# Antibody contacts on a DUF3791 domain-containing protein

A tyrosine on a helix of the target, a DUF3791 domain-containing protein from Eubacteriales, sits cradled by CDR-H2 of the starting antibody Fv. Acidic residues flank it, and the light chain covers a neighbouring turn and a patch of phenylalanines.

Target sequence: MTDTLAFKAFCFEAYKAEKNLNGREAMRIFKEYGVLDYLGKFYDVLHTTGREYMIEDIDKFIEARKRA

Starting Fv: VH: EVQLVESGGGLVQPGGSLRLSCAASGFTLSSYIMHWVRQAPGKGLEWVASIRPSRGTIYYADSVKGRFTISADTSKNTAYLQMNSLRAEDTAVYYCARIPGYDSGGYSNGIYWGQGTLVTVSS VL: DIQMTQSPSSLSASVGDRVTITCRASQSIYFFLAWYQQKPGKAPKLLIYSASNLQSGVPSRFSGSRSGTDFTLTISSLQPEDFATYYCQQYYSSPYTFGQGTKVEIK

This is the structural model for those sequences.
Amino acid sequence: MTDTLAFKAFCFEAYKAEKNLNGREAMRIFKEYGVLDYLGKFYDVLHTTGREYMIEDIDKFIEARKRA
Amino acid sequence: EVQLVESGGGLVQPGGSLRLSCAASGFTLSSYIMHWVRQAPGKGLEWVASIRPSRGTIYYADSVKGRFTISADTSKNTAYLQMNSLRAEDTAVYYCARIPGYDSGGYSNGIYWGQGTLVTVSS
Amino acid sequence: DIQMTQSPSSLSASVGDRVTITCRASQSIYFFLAWYQQKPGKAPKLLIYSASNLQSGVPSRFSGSRSGTDFTLTISSLQPEDFATYYCQQYYSSPYTFGQGTKVEIK
């Protein structure tokens, strides 16, 4: 499993837990808004910010995509 | 060029207050996460607080919670640490730091530190 | 709070030696660990982030590794300029605690 893939898996589980979602709901959101591609593109920044701030980055990304 | 300049340190009595400033240049402060880290003379590093100005997201070390307030003024591109009810154990060099992030100028990969400002709490 | 226990507190080594510094977290912090170098009178300098990623501009003789909650900073061939104090920091959960530091002295 690559470092990027492990990072994406960690972010998914952390987001799911933070939002009190089941896996299906969390994956639907991640797929709908392209979160996994975002995490891959910005890996270099995101894995340096701390867990709490990283979840906030995911929220910001989803919010911006919802407005479209 | 990214620069951080701390100011506002000095001598203060126990129970007193000081406001530290971290003036940022070369990047838009509101787009990043800023930290304060302190180091008592001859001692190790202690993380103090962090802020993401764009979201107002703030965390504190337990040792300063309730006494210190981190903030940012985006119009001045400056972060602040308001320190109240100061104690002798707050004596330290205070550093501000910026971690990697993105702004309108693109990706900025690096952690930048100021040179520090000395706070001495003594009667 | 997550406690970071760093060892040794100090060490002496010769130029060319392999130096290993260990940091243990009191709970899982995954990859959220940084290593810093600090020279007297200077701000800390980032060496390693995310447990094993070498910061840009840092010599390749520095490396980081993780095994569970145990993290290791290695200097493969110690140089005179590596005389400094080294700190680990976790940033998994606030407060983002540092280890107590390791002072490296050149024999």
């Amino acid at each position: 499993m690559t470092d990027t893939l492990a990072f994406k898996a960690f972010c998914f589980e952390a987001y799911k837990a933070e939002k009190n979602l089941n896996g299906r709901e969390a994956m639907r959101i991640f797929k709908e808004y392209g979160v996994l591609d975002y995490l891959g593109k910005f890996y270099d920044v995101l894995h340096t910010t701390g867990r709490e701030y990283m979840i906030e980055d995911i929220d910001k990304f989803i919010e911006a995509r919802k407005r479209a | 060029e990214v620069q951080l300049v701390e100011s506002g340190g000095g001598l203060v009595q126990p129970g007193g207050s000081l406001r530290l400033s971290c003036a940022a240049s070369g990047f838009t402060l509101s787009s990043y996460i800023m930290h304060w880290v302190r180091q008592a003379p001859g001692k190790g590093l202690e993380w103090v607080a962090s802020i993401r100005p764009s979201r107002g997201t703030i965390y504190y070390a337990d040792s300063v919670k309730g006494r210190f307030t981190i903030s940012a003024d985006t119009s001045k591109n400056t972060a602040y640490l308001q320190m109240n009810s100061l104690r002798a154990e707050d004596t330290a060099v205070y550093y501000c730091a910026r971690i990697p992030g993105y702004d309108s100028g693109g990706y900025s990969n690096g952690i930048y530190w100021g040179q520090g400002t000395l706070v001495t709490v003594s009667s | 709070d997550i406690q970071m226990t760093q060892s040794p507190s100090s060490l002496s080594a010769s130029v060319g030696d392999r130096v290993t510094i260990t940091c243990r977290a009191s709970q899982s912090i995954y990859f959220f660990l940084a290593w810093y170098q600090q020279k007297p009178g200077k701000a800390p300098k980032l060496l390693i982030y995310s447990a094993s990623n070498l910061q840009s501009g840092v010599p390749s003789r520095f490396s980081g590794s993780r095994s569970g909650t145990d993290f290791t900073l290695t200097i493969s061939s110690l140089q005179p300029e590596d005389f400094a104090t080294y700190y680990c920091q976790q940033y998994y959960s606030s407060p983002y605690t540092f280890g107590q530091g390791t002072k490296v002295e050149i024999k």

Every structure here is predicted, and every binding outcome is computed from those structures rather than measured. Numbering is sequential along each chain, which makes the target's tyrosine Tyr53. Each variant is built on the template, the best design so far, and compared with it.

## The Tyr53 pocket and the phenylalanine patch

For heavy-chain S50W with light-chain Y92W, the predicted verdict is strongly detrimental. In the template, heavy-chain Ser50 hydrogen-bonds to target Tyr53, while light-chain Tyr92 lies against target Phe10 and Arg51. The variant yields no reliable pose. Tryptophan may crowd Tyr53, but either mutation could be responsible.

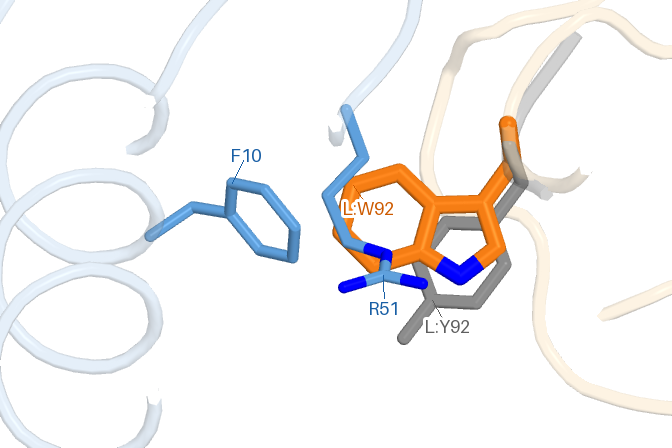
Light-chain Y92W is laid onto the template's pose, with the old side chain gray, the new one orange, and target Phe10 and Arg51 blue. Here and below, any dashes link polar atoms that lie close in one sampled model; only those that persist from model to model count as bonds in the text.

Heavy-chain S50L with light-chain F31R/F32M is predicted to underperform the template by a wide margin. Light-chain Phe31 normally meets target Phe7 and Phe10, and its neighbour Phe32 covers target Phe10, Gly50 and Arg51. Removing these rings while enlarging the serine beside target Tyr53 plausibly disturbs both areas, though no dependable complex emerges to show it.

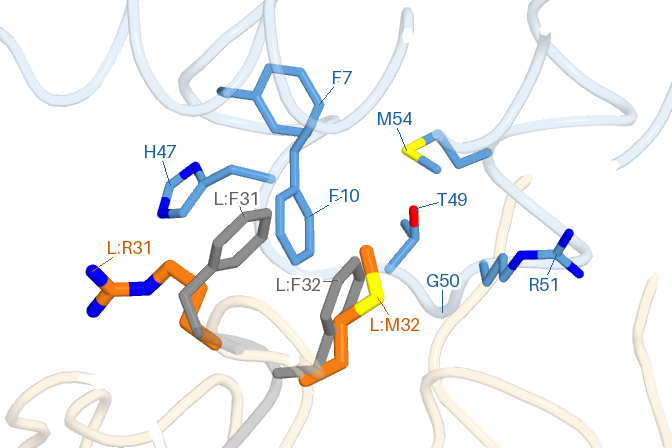
Light-chain F31R/F32M appears with target Phe7, Phe10, Gly50 and Arg51.

## CDR-L3 and the turn before Tyr53

After light-chain Y91N, the binder is expected to hold the target more tightly than the template does. The tyrosine rests on target Thr48 and Gly50. Asparagine stays against Gly50, hydrogen-bonds to the Thr48 backbone and pairs its own backbone with that of target Arg51. Light-chain Phe32 also reaches target Met54. A short amide seems well suited to the exposed backbone of this turn, and Y91N is carried forward.

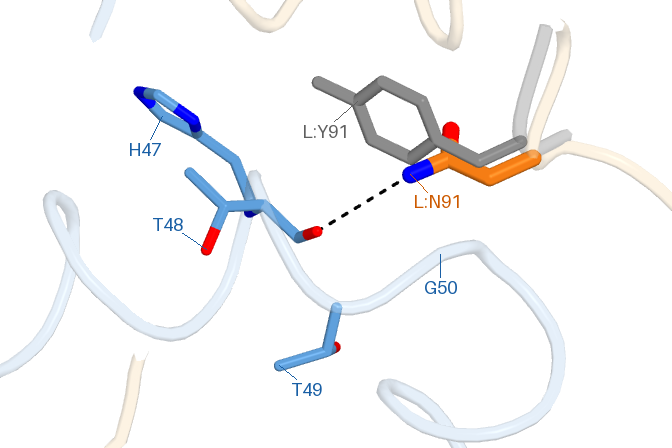
Light-chain Y91N is shown beside target His47, Thr48, Thr49 and Gly50.

Heavy-chain S50W with light-chain S93Y is computed to be highly detrimental. Light-chain Ser93 only grazes target Arg51 and Glu52, whereas heavy-chain Ser50 fits closely against target Tyr53. The variant cannot be placed with confidence. Suspicion falls on bulk at heavy-chain position 50, a feature shared with the earlier poor variants.

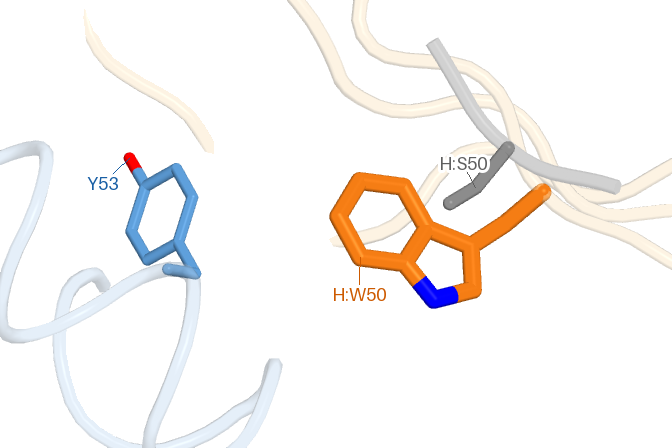
Heavy-chain S50W is shown next to target Tyr53.

## The flanking helices and the CDR3 loops

In the predictions, heavy-chain R55L/Y102V with light-chain F31W outperforms the template. Heavy-chain Val102 keeps the tyrosine's contact with target Phe42 and adds target Leu46 and Asp57, suggesting that a compact side chain settles further in. Heavy-chain Leu55 still touches target Glu56 but gives up the arginine's contact with target Lys60 and salt bridge to Glu63. Lys60 now pairs with heavy-chain Asp103. Light-chain Trp31 offers a broader ring to target Phe7 and Phe10. The mutations all enter the template, their separate contributions unknown.

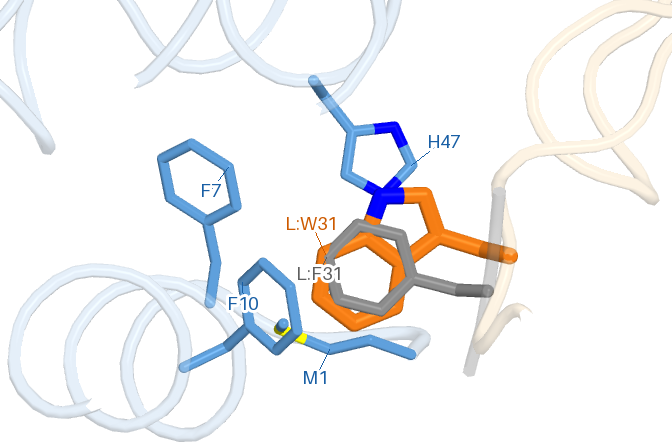
Light-chain F31W is drawn with target Met1, Phe7, Phe10 and His47.

After heavy-chain Y59F with light-chain S93Y/Y96W, the modelled grip is far looser than the template's. Heavy-chain Phe59 still lies on target Glu52 and Tyr53, light-chain Trp96 preserves the hydrogen bond to Glu52, and light-chain Tyr93 gains packing against target Arg51. These contacts do not explain the drop.

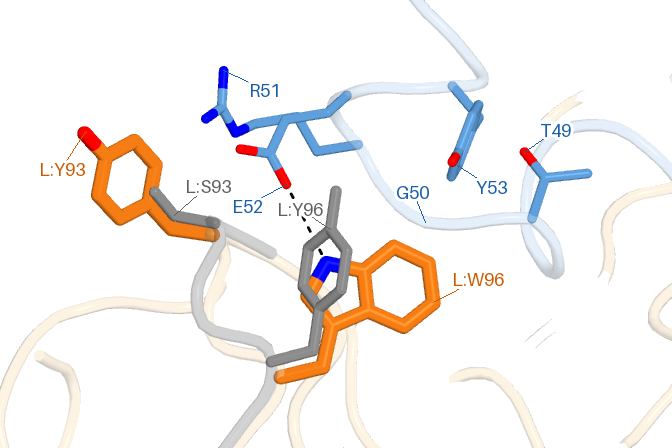
Light-chain S93Y/Y96W appears alongside target Thr49 through Tyr53.

The computed verdict on heavy-chain V102P with light-chain W31F/N91Y is severely detrimental. Heavy-chain Pro102 loses target Phe42, and the adjacent Asp103 loses its salt bridge to target Lys60, perhaps because proline reshapes the loop. The light-chain mutations restore the starting residues, with Phe31 on the same target rings and Tyr91 back against target Thr48. These reversions may share the blame.

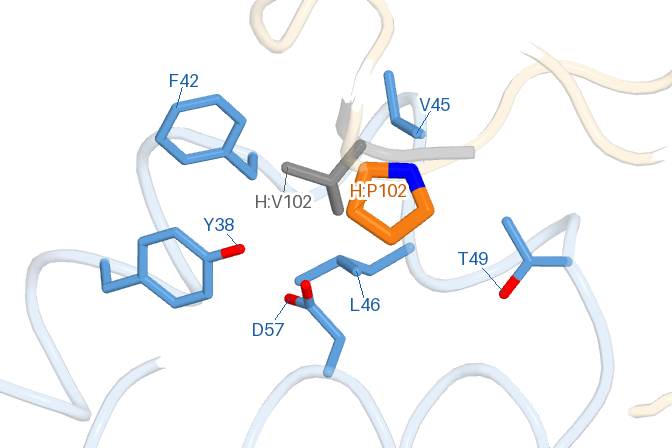
Heavy-chain V102P is shown among target Tyr38, Phe42, Leu46 and Asp57.

## The helix from Lys41 to His47

Heavy-chain G106M with light-chain S50A is predicted to outperform the template. Where glycine hardly reaches target Val45, heavy-chain Met106 lays a flexible, nonpolar side chain on target Lys41 and Phe42. Light-chain Ala50 stays against target His47 but gives up serine's hydrogen bonding. The backbones of heavy-chain Pro100 and Val102 gain hydrogen bonds to target Thr49 and Asp57, respectively, so a better seated CDR-H3 may outweigh that loss. Both mutations are kept.

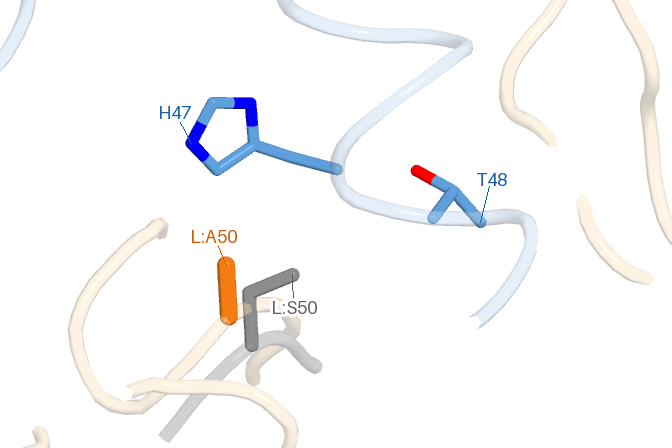
Light-chain S50A is drawn beside target His47 and Thr48.

## Around Glu56 and Asp57

After heavy-chain R52S/Y59N with light-chain Y92N, the binder is expected to hold on much more loosely than the template. Heavy-chain Arg52 normally forms salt bridges with target Glu56 and Asp57, which serine cannot replace. The asparagines remove aromatic cover from target Glu52 and Tyr53 on the heavy-chain side, and from target Phe10 and Arg51 on the light-chain side. No trustworthy pose results, and any of these losses could matter.

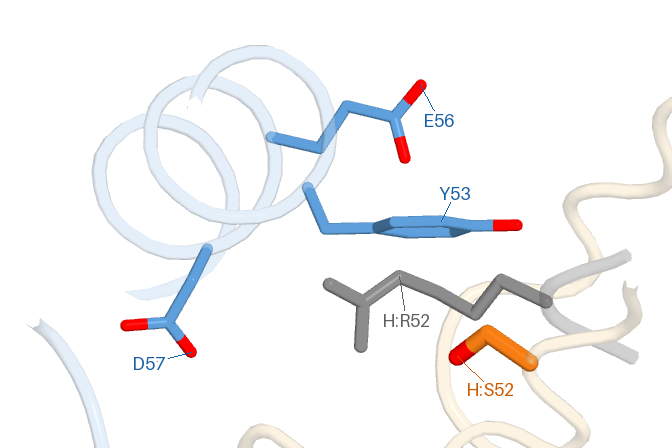
Heavy-chain R52S appears with target Tyr53, Glu56 and Asp57.

Heavy-chain V102I is computed to be inconsequential. Isoleucine retains the contact with target Tyr38 and the backbone hydrogen bond to target Asp57, while exchanging target Phe42 and Leu46 for Phe61. This looks like an even trade of hydrophobic contacts, and the template keeps valine.

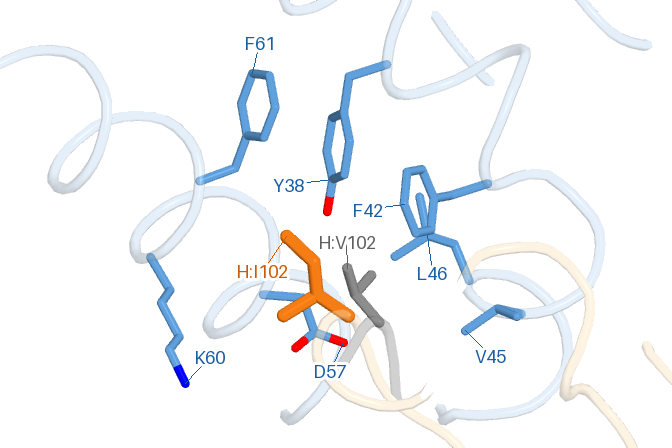
Heavy-chain V102I is shown among target Tyr38, Phe42, Leu46, Asp57 and Phe61.

## The surfaces around Phe10 and Phe42

Light-chain F32L underperforms the template in the predictions. Phenylalanine spans target Phe10, Gly50, Arg51 and Met54, whereas leucine reaches only Gly50. Hydrophobic character alone appears insufficient where a flat ring can bridge the phenylalanine patch and the turn.

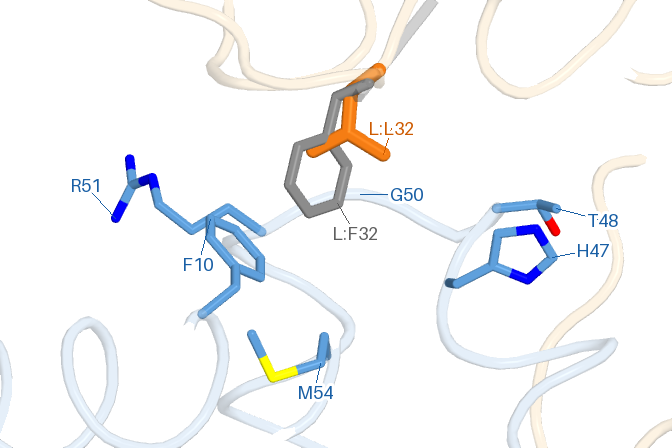
Light-chain F32L is drawn with target Phe10, Gly50, Arg51 and Met54.

After heavy-chain V102I/I111H with light-chain W31F, predicted binding is weaker than the template's. Heavy-chain His111 loses isoleucine's contact with target Thr48, and heavy-chain Ile102 now touches only target Phe42. CDR-H3 also loses its bonds to target Thr49, Asp57 and Lys60. Light-chain Phe31 keeps the aromatic contacts and adds target His47. Since V102I alone changes little, the cost probably comes from the other mutations or from the combination.

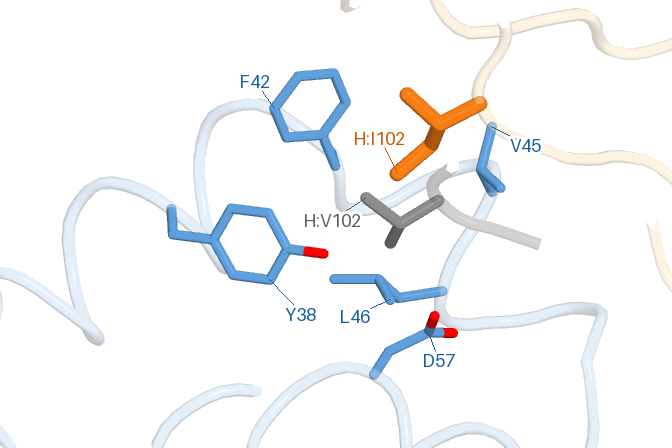
Heavy-chain V102I appears beside target Tyr38, Phe42, Val45, Leu46 and Asp57.

For light-chain F32N, the predicted verdict is detrimental. Asparagine merely brushes target Phe10, Gly50 and Arg51, and misses Met54. As with leucine, the likely cost is the loss of the ring's broad coverage.

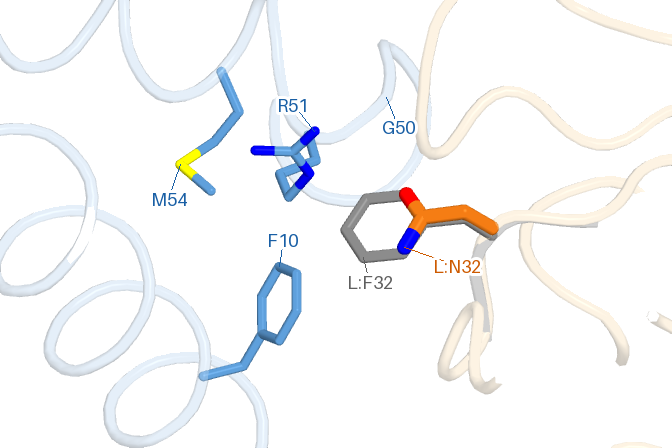
Light-chain F32N is shown with target Phe10, Gly50, Arg51 and Met54.

## The surroundings of His47 and Tyr53

Heavy-chain S50W with light-chain A50L is predicted to fall far short of the template. The small residues being replaced sit directly against the target, heavy-chain Ser50 on Tyr53 and light-chain Ala50 on His47. Crowding at either spot is plausible, but the modelled pose is too uncertain to tell.

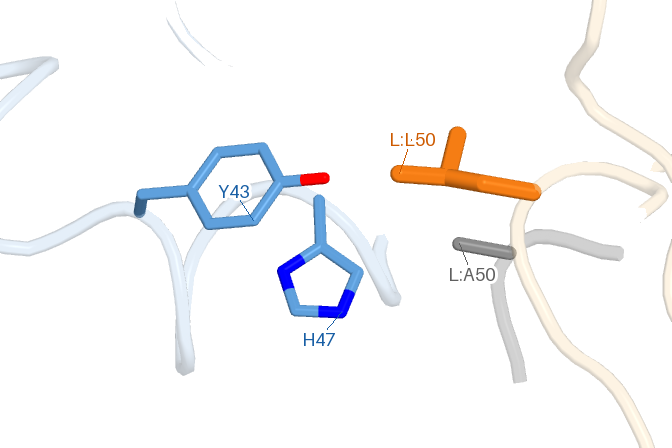
Light-chain A50L is drawn next to target Tyr43 and His47.

After heavy-chain I33F/T57Y/V102F, the expected hold is far weaker than the template's. Heavy-chain Ile33 and Thr57 normally flank target Tyr53, with Thr57 also hydrogen-bonding to target Glu56. Heavy-chain Val102 nestles among target Tyr38, Phe42, Leu46 and Asp57. No convincing pose is found, possibly because aromatic rings overfill one or more of these spaces.

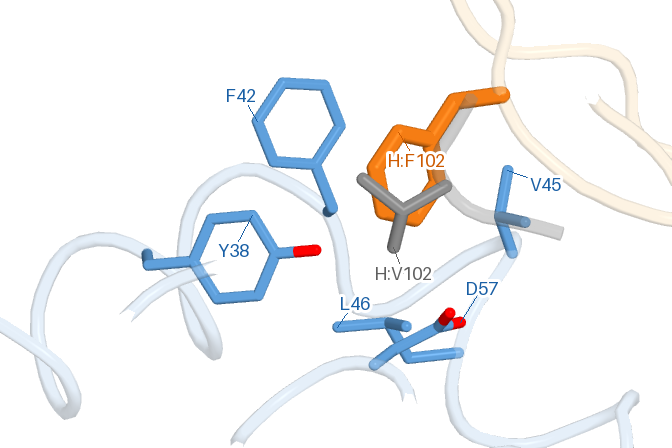
Heavy-chain V102F appears among target Tyr38, Phe42, Val45, Leu46 and Asp57.

## The whole interface

The best design carries heavy-chain R55L/Y102V/G106M and light-chain F31W/S50A/Y91N. It is predicted to bind far better than the starting Fv, and its interface is modelled with confidence.

Final Fv: VH: EVQLVESGGGLVQPGGSLRLSCAASGFTLSSYIMHWVRQAPGKGLEWVASIRPSLGTIYYADSVKGRFTISADTSKNTAYLQMNSLRAEDTAVYYCARIPGVDSGMYSNGIYWGQGTLVTVSS VL: DIQMTQSPSSLSASVGDRVTITCRASQSIYWFLAWYQQKPGKAPKLLIYAASNLQSGVPSRFSGSRSGTDFTLTISSLQPEDFATYYCQQNYSSPYTFGQGTKVEIK

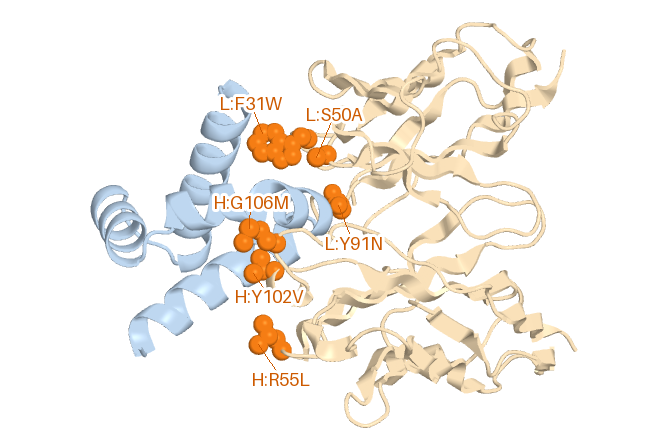
The final complex shows the target in pale blue and the binder in pale orange, with side chains that differ from the start as orange spheres.

Around target Tyr53, the predictions favor a small heavy-chain Ser50, surrounded by heavy-chain Ile33, Thr57 and Tyr59. The nearby acids are met by positive charge and hydrogen-bond donors: heavy-chain Arg52 for target Glu56 and Asp57, and light-chain Ser94 and Tyr96 for target Glu52.

Single mutations give the clearest preferences on the light chain: asparagine over tyrosine at position 91, against the target's turn, and phenylalanine over leucine or asparagine at position 32. At heavy-chain position 102, valine and isoleucine serve about equally. Heavy-chain Leu55, Val102 and Met106 and light-chain Trp31 and Ala50 are favored over the starting residues, but only as members of groups.

The predictions argue against removing the ring at light-chain position 32. With less certainty, because the evidence comes from combined mutations, they also disfavor bulk around target Tyr53, especially at heavy-chain position 50, the loss of heavy-chain Arg52, and proline or phenylalanine at heavy-chain position 102.